Interviewer: The target is a response regulator from Methylobacterium, possibly just one domain of it: MEPSSPITTYRCICESVSHPEPCALVVDDDGLIRMDAMDILQDAGFRTFEASDGDKAMTLLAREHAVIVLLFTDVQMPGTRNGFAVARETASRWPHIAIVVASGHVRPEPGEMPEVARFIGKPFTSDMVHDHLRDILPDGRKPAPLRNREQAGSAP

The starting minibinder is: QNSEEEEKILEKIMTKYLEKIKEVLKEFEKTGDLKSTLEKIYKYADQFMIEVEKNVKNPKIVKRAKKYKKRILRVVKKYMEETEKKQKQ

Modelled complex:
Amino acid sequence: MEPSSPITTYRCICESVSHPEPCALVVDDDGLIRMDAMDILQDAGFRTFEASDGDKAMTLLAREHAVIVLLFTDVQMPGTRNGFAVARETASRWPHIAIVVASGHVRPEPGEMPEVARFIGKPFTSDMVHDHLRDILPDGRKPAPLRNREQAGSAP
Amino acid sequence: QNSEEEEKILEKIMTKYLEKIKEVLKEFEKTGDLKSTLEKIYKYADQFMIEVEKNVKNPKIVKRAKKYKKRILRVVKKYMEETEKKQKQ
Repeated sequence: MEPSSPITTYRCICESVSHPEPCALVVDDDGLIRMDAMDILQDAGFRTFEASDGDKAMTLLAREHAVIVLLFTDVQMPGTRNGFAVARETASRWPHIAIVVASGHVRPEPGEMPEVARFIGKPFTSDMVHDHLRDILPDGRKPAPLRNREQAGSAP
Repeated sequence: QNSEEEEKILEKIMTKYLEKIKEVLKEFEKTGDLKSTLEKIYKYADQFMIEVEKNVKNPKIVKRAKKYKKRILRVVKKYMEETEKKQKQ
């Protein structure tokens, strides 16, 4: 069949290419909180990109969207784009990217963020973030540490 | 049971001590005094746990606070390392 059988070799190559290390973008103007979120996501198995405001986030997304599977963004940030604007533009332009919006428990009004985006309250813990990620990421995009948080069990 | 109240209390304590940590890190950005800054950070981390254990009785919530403290201390050290790199000019 394939001397490097297209089906067999293709499946192995596709699995490597189709499942590169998942990348997440963290957007927060607070350097400590941004680094905290990056640490949580790195522990879950993501590589991370970071941006300190919404405009820089959009520039980075335009360049790296193909490898980014998760946007983790604060709501209130200085500049021309707040986190809701970043979330709306991301959902419109790159629907493959899962979106988490973090805020101090203020829920958005209808239409302020995309319906597919998930809200998480601040201050957040590792368990809070990991639980949300298990809910919103497809199984093929869950890195191994995230699956191990469920103790190898199934979701409910 | 008032597990929901204790979660809110933890949230307030976490917010309080994060602000104290941010103030110490702003001073560090000016002084570069690593040892003095770490001593203050560890002292606040200890005070955080004392206040949590004083106000929160649910052991699952206390355990989560201990995990949060450990993670924040790790992140603070990374933040200080990055700050020193910037100050090499």

Designer: All structures and binding outcomes here are computed predictions, not measurements.

Interviewer: Tighter or looser binding after the binder change R74N?

Designer: Looser, the prediction says. In binder helix 3, R74 forms salt bridges with target D39 and D43. Asparagine is short and neutral, so probably cannot replace them, and no reliable pose emerges. The starting design remains the template.

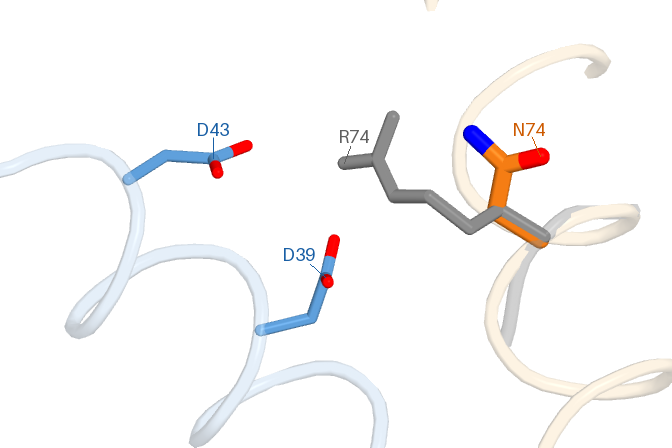
R74N overlaid on the template's pose near target D39 and D43, with the old side chain gray, the new orange and target residues blue. These views use one predicted model apiece and draw its polar contacts as dashes; some don't hold up in repeat predictions, and the text doesn't count them.

Interviewer: Does R71K give the target a stronger partner?

Designer: No, a weaker one is predicted, with uncertain placement. Binder R71 pairs with target D36, rests against I40, and hydrogen-bonds to S126 and the F124 backbone. Lysine keeps the charge but lacks arginine's branched, multi-donor tip, which may matter here.

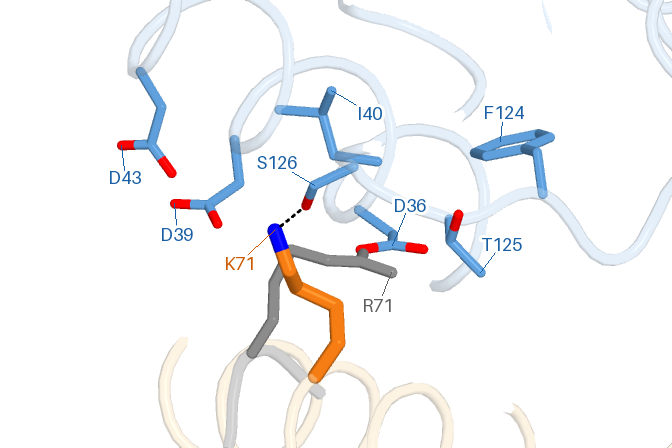
R71K with target D36, D39, I40, D43 and F124 to S126.

Interviewer: True or false: K22N binds less tightly than the template.

Designer: True, as modelled. K22, in binder helix 1, pairs with target D30 and lies against I33. The asparagine variant has no dependable pose, plausibly because both charge and reach are gone.

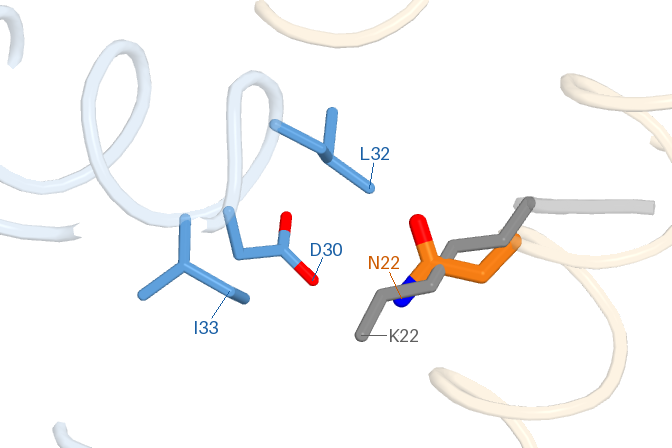
K22N with target D30, L32 and I33.

Interviewer: Can I order K22R without worrying about losing binding?

Designer: Yes, predicted binding holds steady. Arginine loses the packing on target I33 but keeps the D30 salt bridge, suggesting that charge matters most. The template keeps lysine.

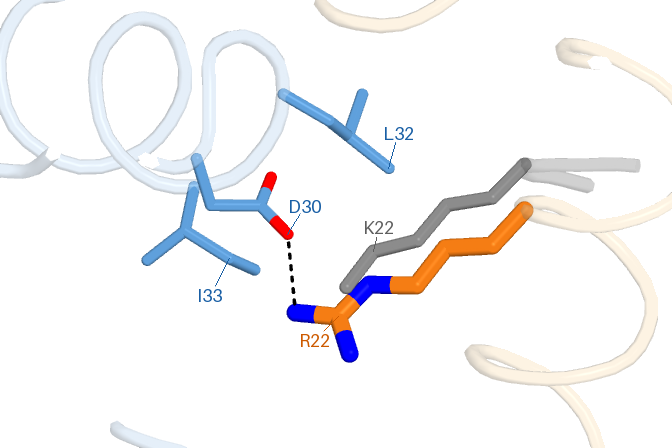
K22R with target D30, L32 and I33.

Interviewer: What verdict would you give L18H?

Designer: Unfavourable; computed binding drops. Binder L18 only grazes target L32 and I33. A polar ring may suit that greasy patch poorly, though the variant's placement is too uncertain to tell.

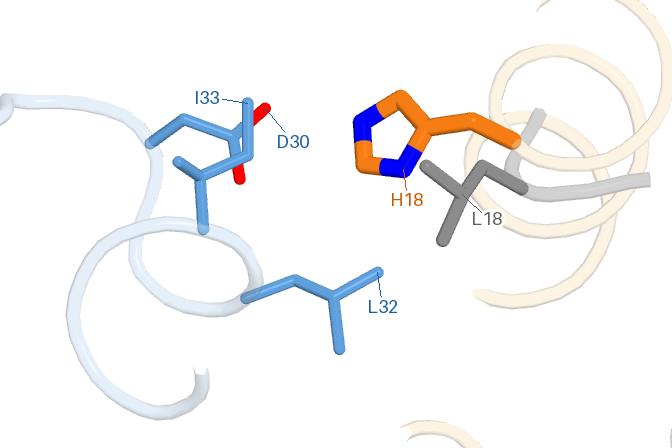
L18H with target D30, L32 and I33.

Interviewer: Does I72L give better affinity?

Designer: Yes, far better predicted affinity, making this the template. Either side chain merely brushes target D36. The gains lie elsewhere: binder Y68 packs against target T125, binder K78 against M35, and binder R71 adds a salt bridge to D39. Leucine may seat helix 3 differently.

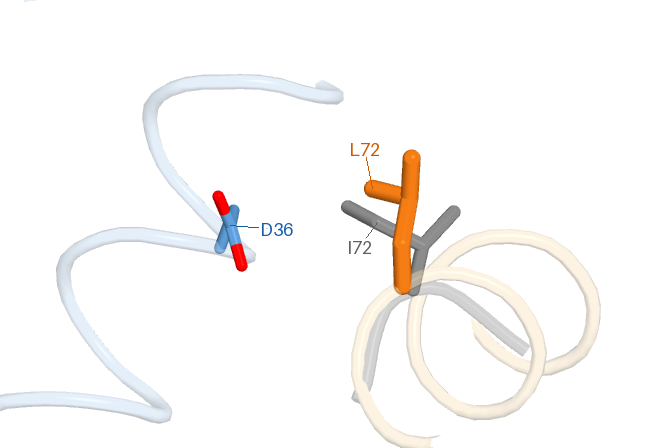
I72L with target D36.

Interviewer: Tighter or looser with E11V, V75L and Y79L together?

Designer: Much looser in the prediction, with no trustworthy pose. In the template, E11 skims target K122 and P123, V75 nestles against target M35, D36 and D39, and Y79 covers target G31 and L32. Reshaping those last two may spoil the fit, but no change is isolated.

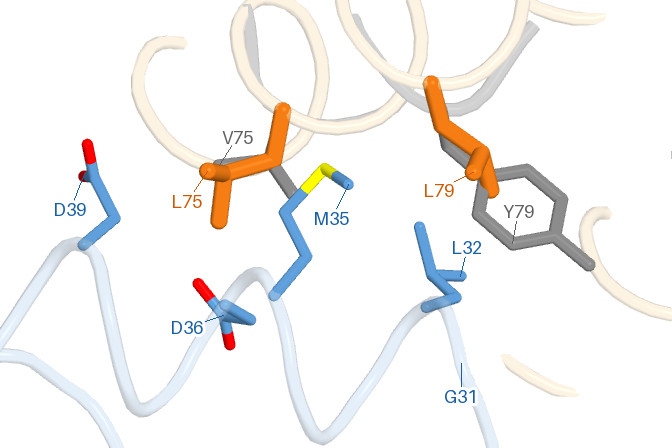
V75L and Y79L overlaid on the template's pose, with target G31, L32, M35, D36 and D39.

Interviewer: Does G32S make a stronger partner?

Designer: Yes, a stronger one is predicted, and it becomes the template. This binder loop position has no lasting target contact with either residue. Binder R64 newly leans on target D127, but the contacts don't explain how serine helps.

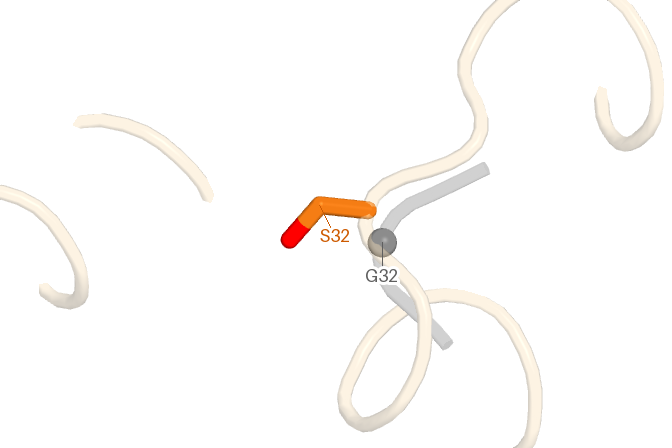
G32S, with no target residue close enough to draw.

Interviewer: True or false: combining E11V, R64E and R74K loosens binding.

Designer: False; modelled binding tightens, and all three enter the template. V11 packs against target P123, which glutamate hardly reached, a sensible nonpolar match. Where R64 leaned on target D127, E64 touches both it and T125, hydrogen-bonding to T125, though its charge sits close to D127's like charge. K74 keeps the bridge to target D39 but loses D43. Binder E7, M14 and T15 also gain packing on target M128, F124 and P123 respectively. No single change can claim the credit.

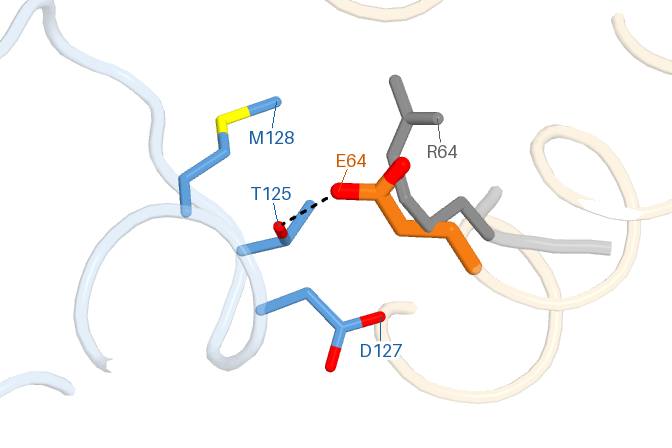
R64E with target T125, D127 and M128.

Interviewer: Can I order F48Y without losing binding?

Designer: No, binding is expected to drop. Neither residue, in binder helix 2, keeps contact with the target. Yet binder E7 loses target M128, and binder M14 loses F124 and T125. Perhaps the added hydroxyl disturbs the binder's own packing and shifts helix 1.

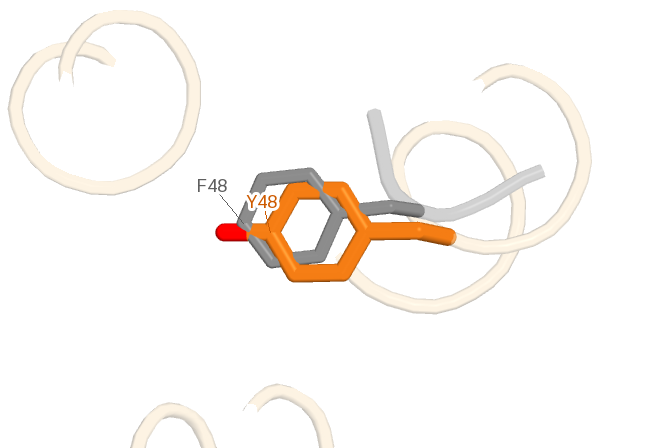
F48Y, with no target residue near enough to show.

Interviewer: Your verdict on F48Y with K67R and K78M?

Designer: Very unfavourable; predicted binding falls sharply. Y48 stays off the interface, and the same helix 1 contacts disappear. R67 loses lysine's salt bridge to target D127, while M78 trades the D39 bridge for packing on target M35. Those lost pairs may deepen the drop seen with F48Y alone.

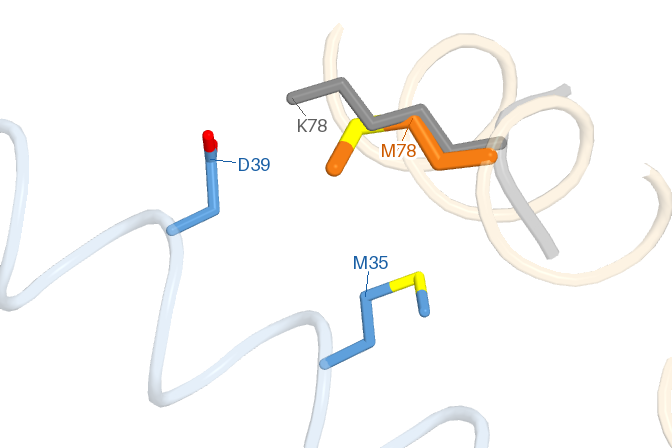
K78M with target M35 and D39.

Interviewer: Does R71N improve affinity over the template?

Designer: No, computed affinity is far poorer. In this template, R71 bridges target D39 and D43 and lies against I40. Asparagine only grazes target S126, and binder E64 loses its packing on D127. A short, neutral residue seems unable to serve this acidic patch.

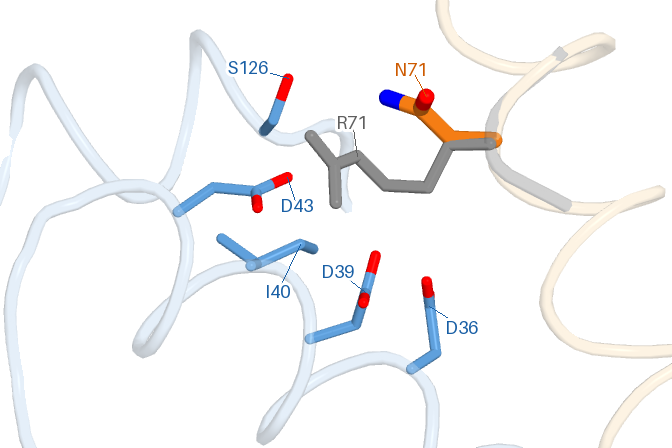
R71N with target D36, D39, I40, D43 and S126.

Interviewer: Tighter or looser after K70R?

Designer: Looser, by the prediction. Neither side chain at this helix 3 position holds a steady target contact, and the charge is unchanged, so the contacts leave this unexplained.

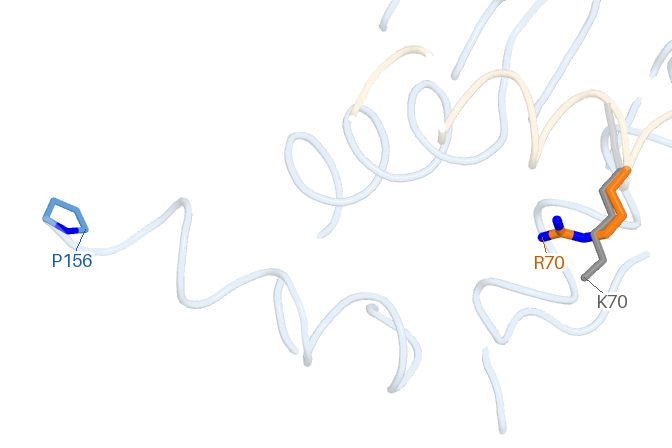
K70R with target P156.

Interviewer: Do K67R, R71N and K78M together make a stronger partner?

Designer: No, a far weaker one is predicted. R67 keeps the bridge to target D127 this time, but N71 again gives up D39, D43 and I40 for a glancing touch on S126, and M78 swaps target D39 for M35. R71N alone already causes a large drop, so the others' share is unclear.

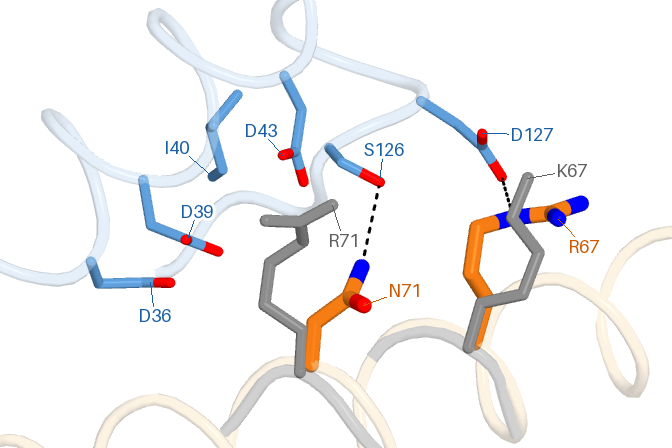
R71N and K67R with target D36, D39, I40, D43, S126 and D127.

Interviewer: True or false: K78R binds less tightly than the template.

Designer: False; modelled binding is roughly equal. Arginine preserves the salt bridge to target D39 and adds packing on M35, with no clear benefit. Either positive residue appears to serve, and lysine stays.

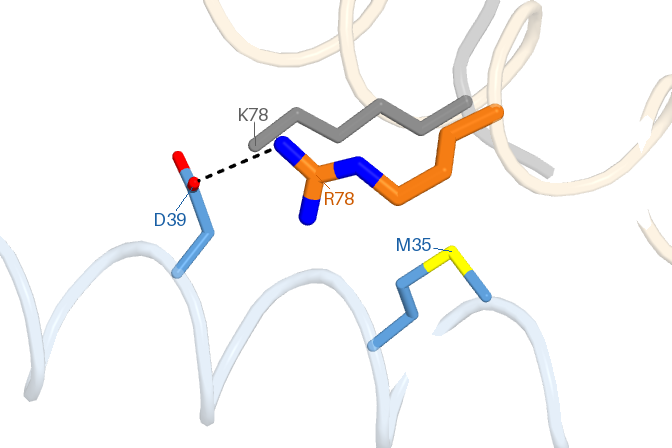
K78R with target M35 and D39.

Interviewer: Can I order M14I, K22V and E64A together without losing binding?

Designer: No, expect a large drop, with no convincing pose. The template's M14 spans target P123, F124 and T125, its K22 engages D30 and I33, and its E64 meets T125 and D127. All three replacements are shorter, and valine removes a charge that seemed useful earlier, but their effects can't be separated.

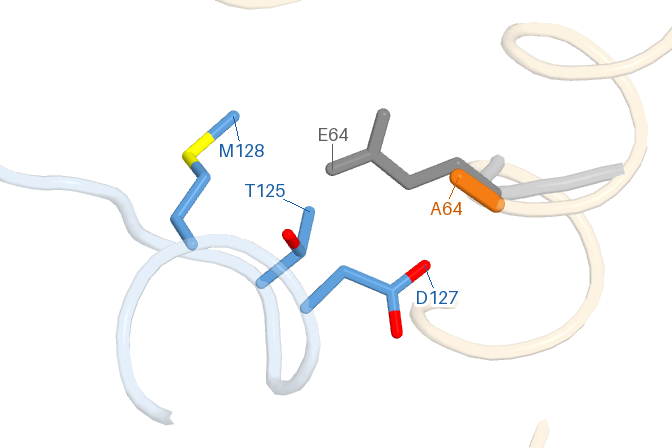
E64A overlaid on the template's pose, with target T125, D127 and M128.

Interviewer: What verdict would you give R71Q?

Designer: Strongly unfavourable; predicted binding goes far down. Glutamine hydrogen-bonds to target D36 and D39, but arginine's bridges to D39 and D43 and its packing on I40 vanish. Binder E7, M14 and E64 also lose packing on target M128, F124 and D127 respectively. Since lysine and asparagine fare poorly too, this site probably needs arginine's charge and shape together.

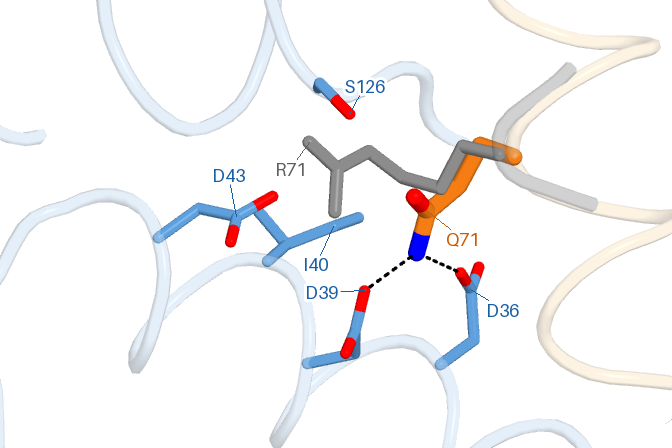
R71Q with target D36, D39, I40, D43 and S126.

Interviewer: Which design is best overall?

Designer: The template carrying E11V, G32S, R64E, I72L and R74K. It is predicted to bind far better than the start, with a confidently modelled interface: QNSEEEEKILVKIMTKYLEKIKEVLKEFEKTSDLKSTLEKIYKYADQFMIEVEKNVKNPKIVKEAKKYKKRLLKVVKKYMEETEKKQKQ

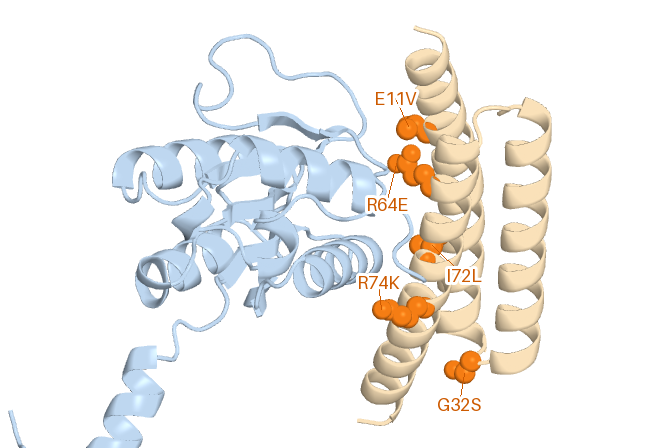
The final complex, target pale blue and binder pale orange, with side chains that differ from the start as orange spheres.

Interviewer: What does this target want from a binder?

Designer: The predictions favour positive side chains facing its aspartates. Above all, that means arginine at binder 71, for target D39 and D43. Lysine or arginine serves at binder 22 for D30, and at 74 and 78 for D39, while binder K67 pairs with D127.

They also favour close, mostly nonpolar packing: binder V11, M14, T15 and Y68 along target P123 to T125, and binder L18, L25, V75 and Y79 over target G31 to M35. Binder E7 and E64 cover the edge at target T125, D127 and M128. Several of these are supported only by contacts or combined changes. Keep binder L72 and S32, which help despite little or no direct contact.

Avoid neutralising the salt-bridging positions, replacing R71 even with lysine, or putting histidine at binder 18. Even the mild-looking F48Y and K70R, without steady target contacts, lower predicted binding.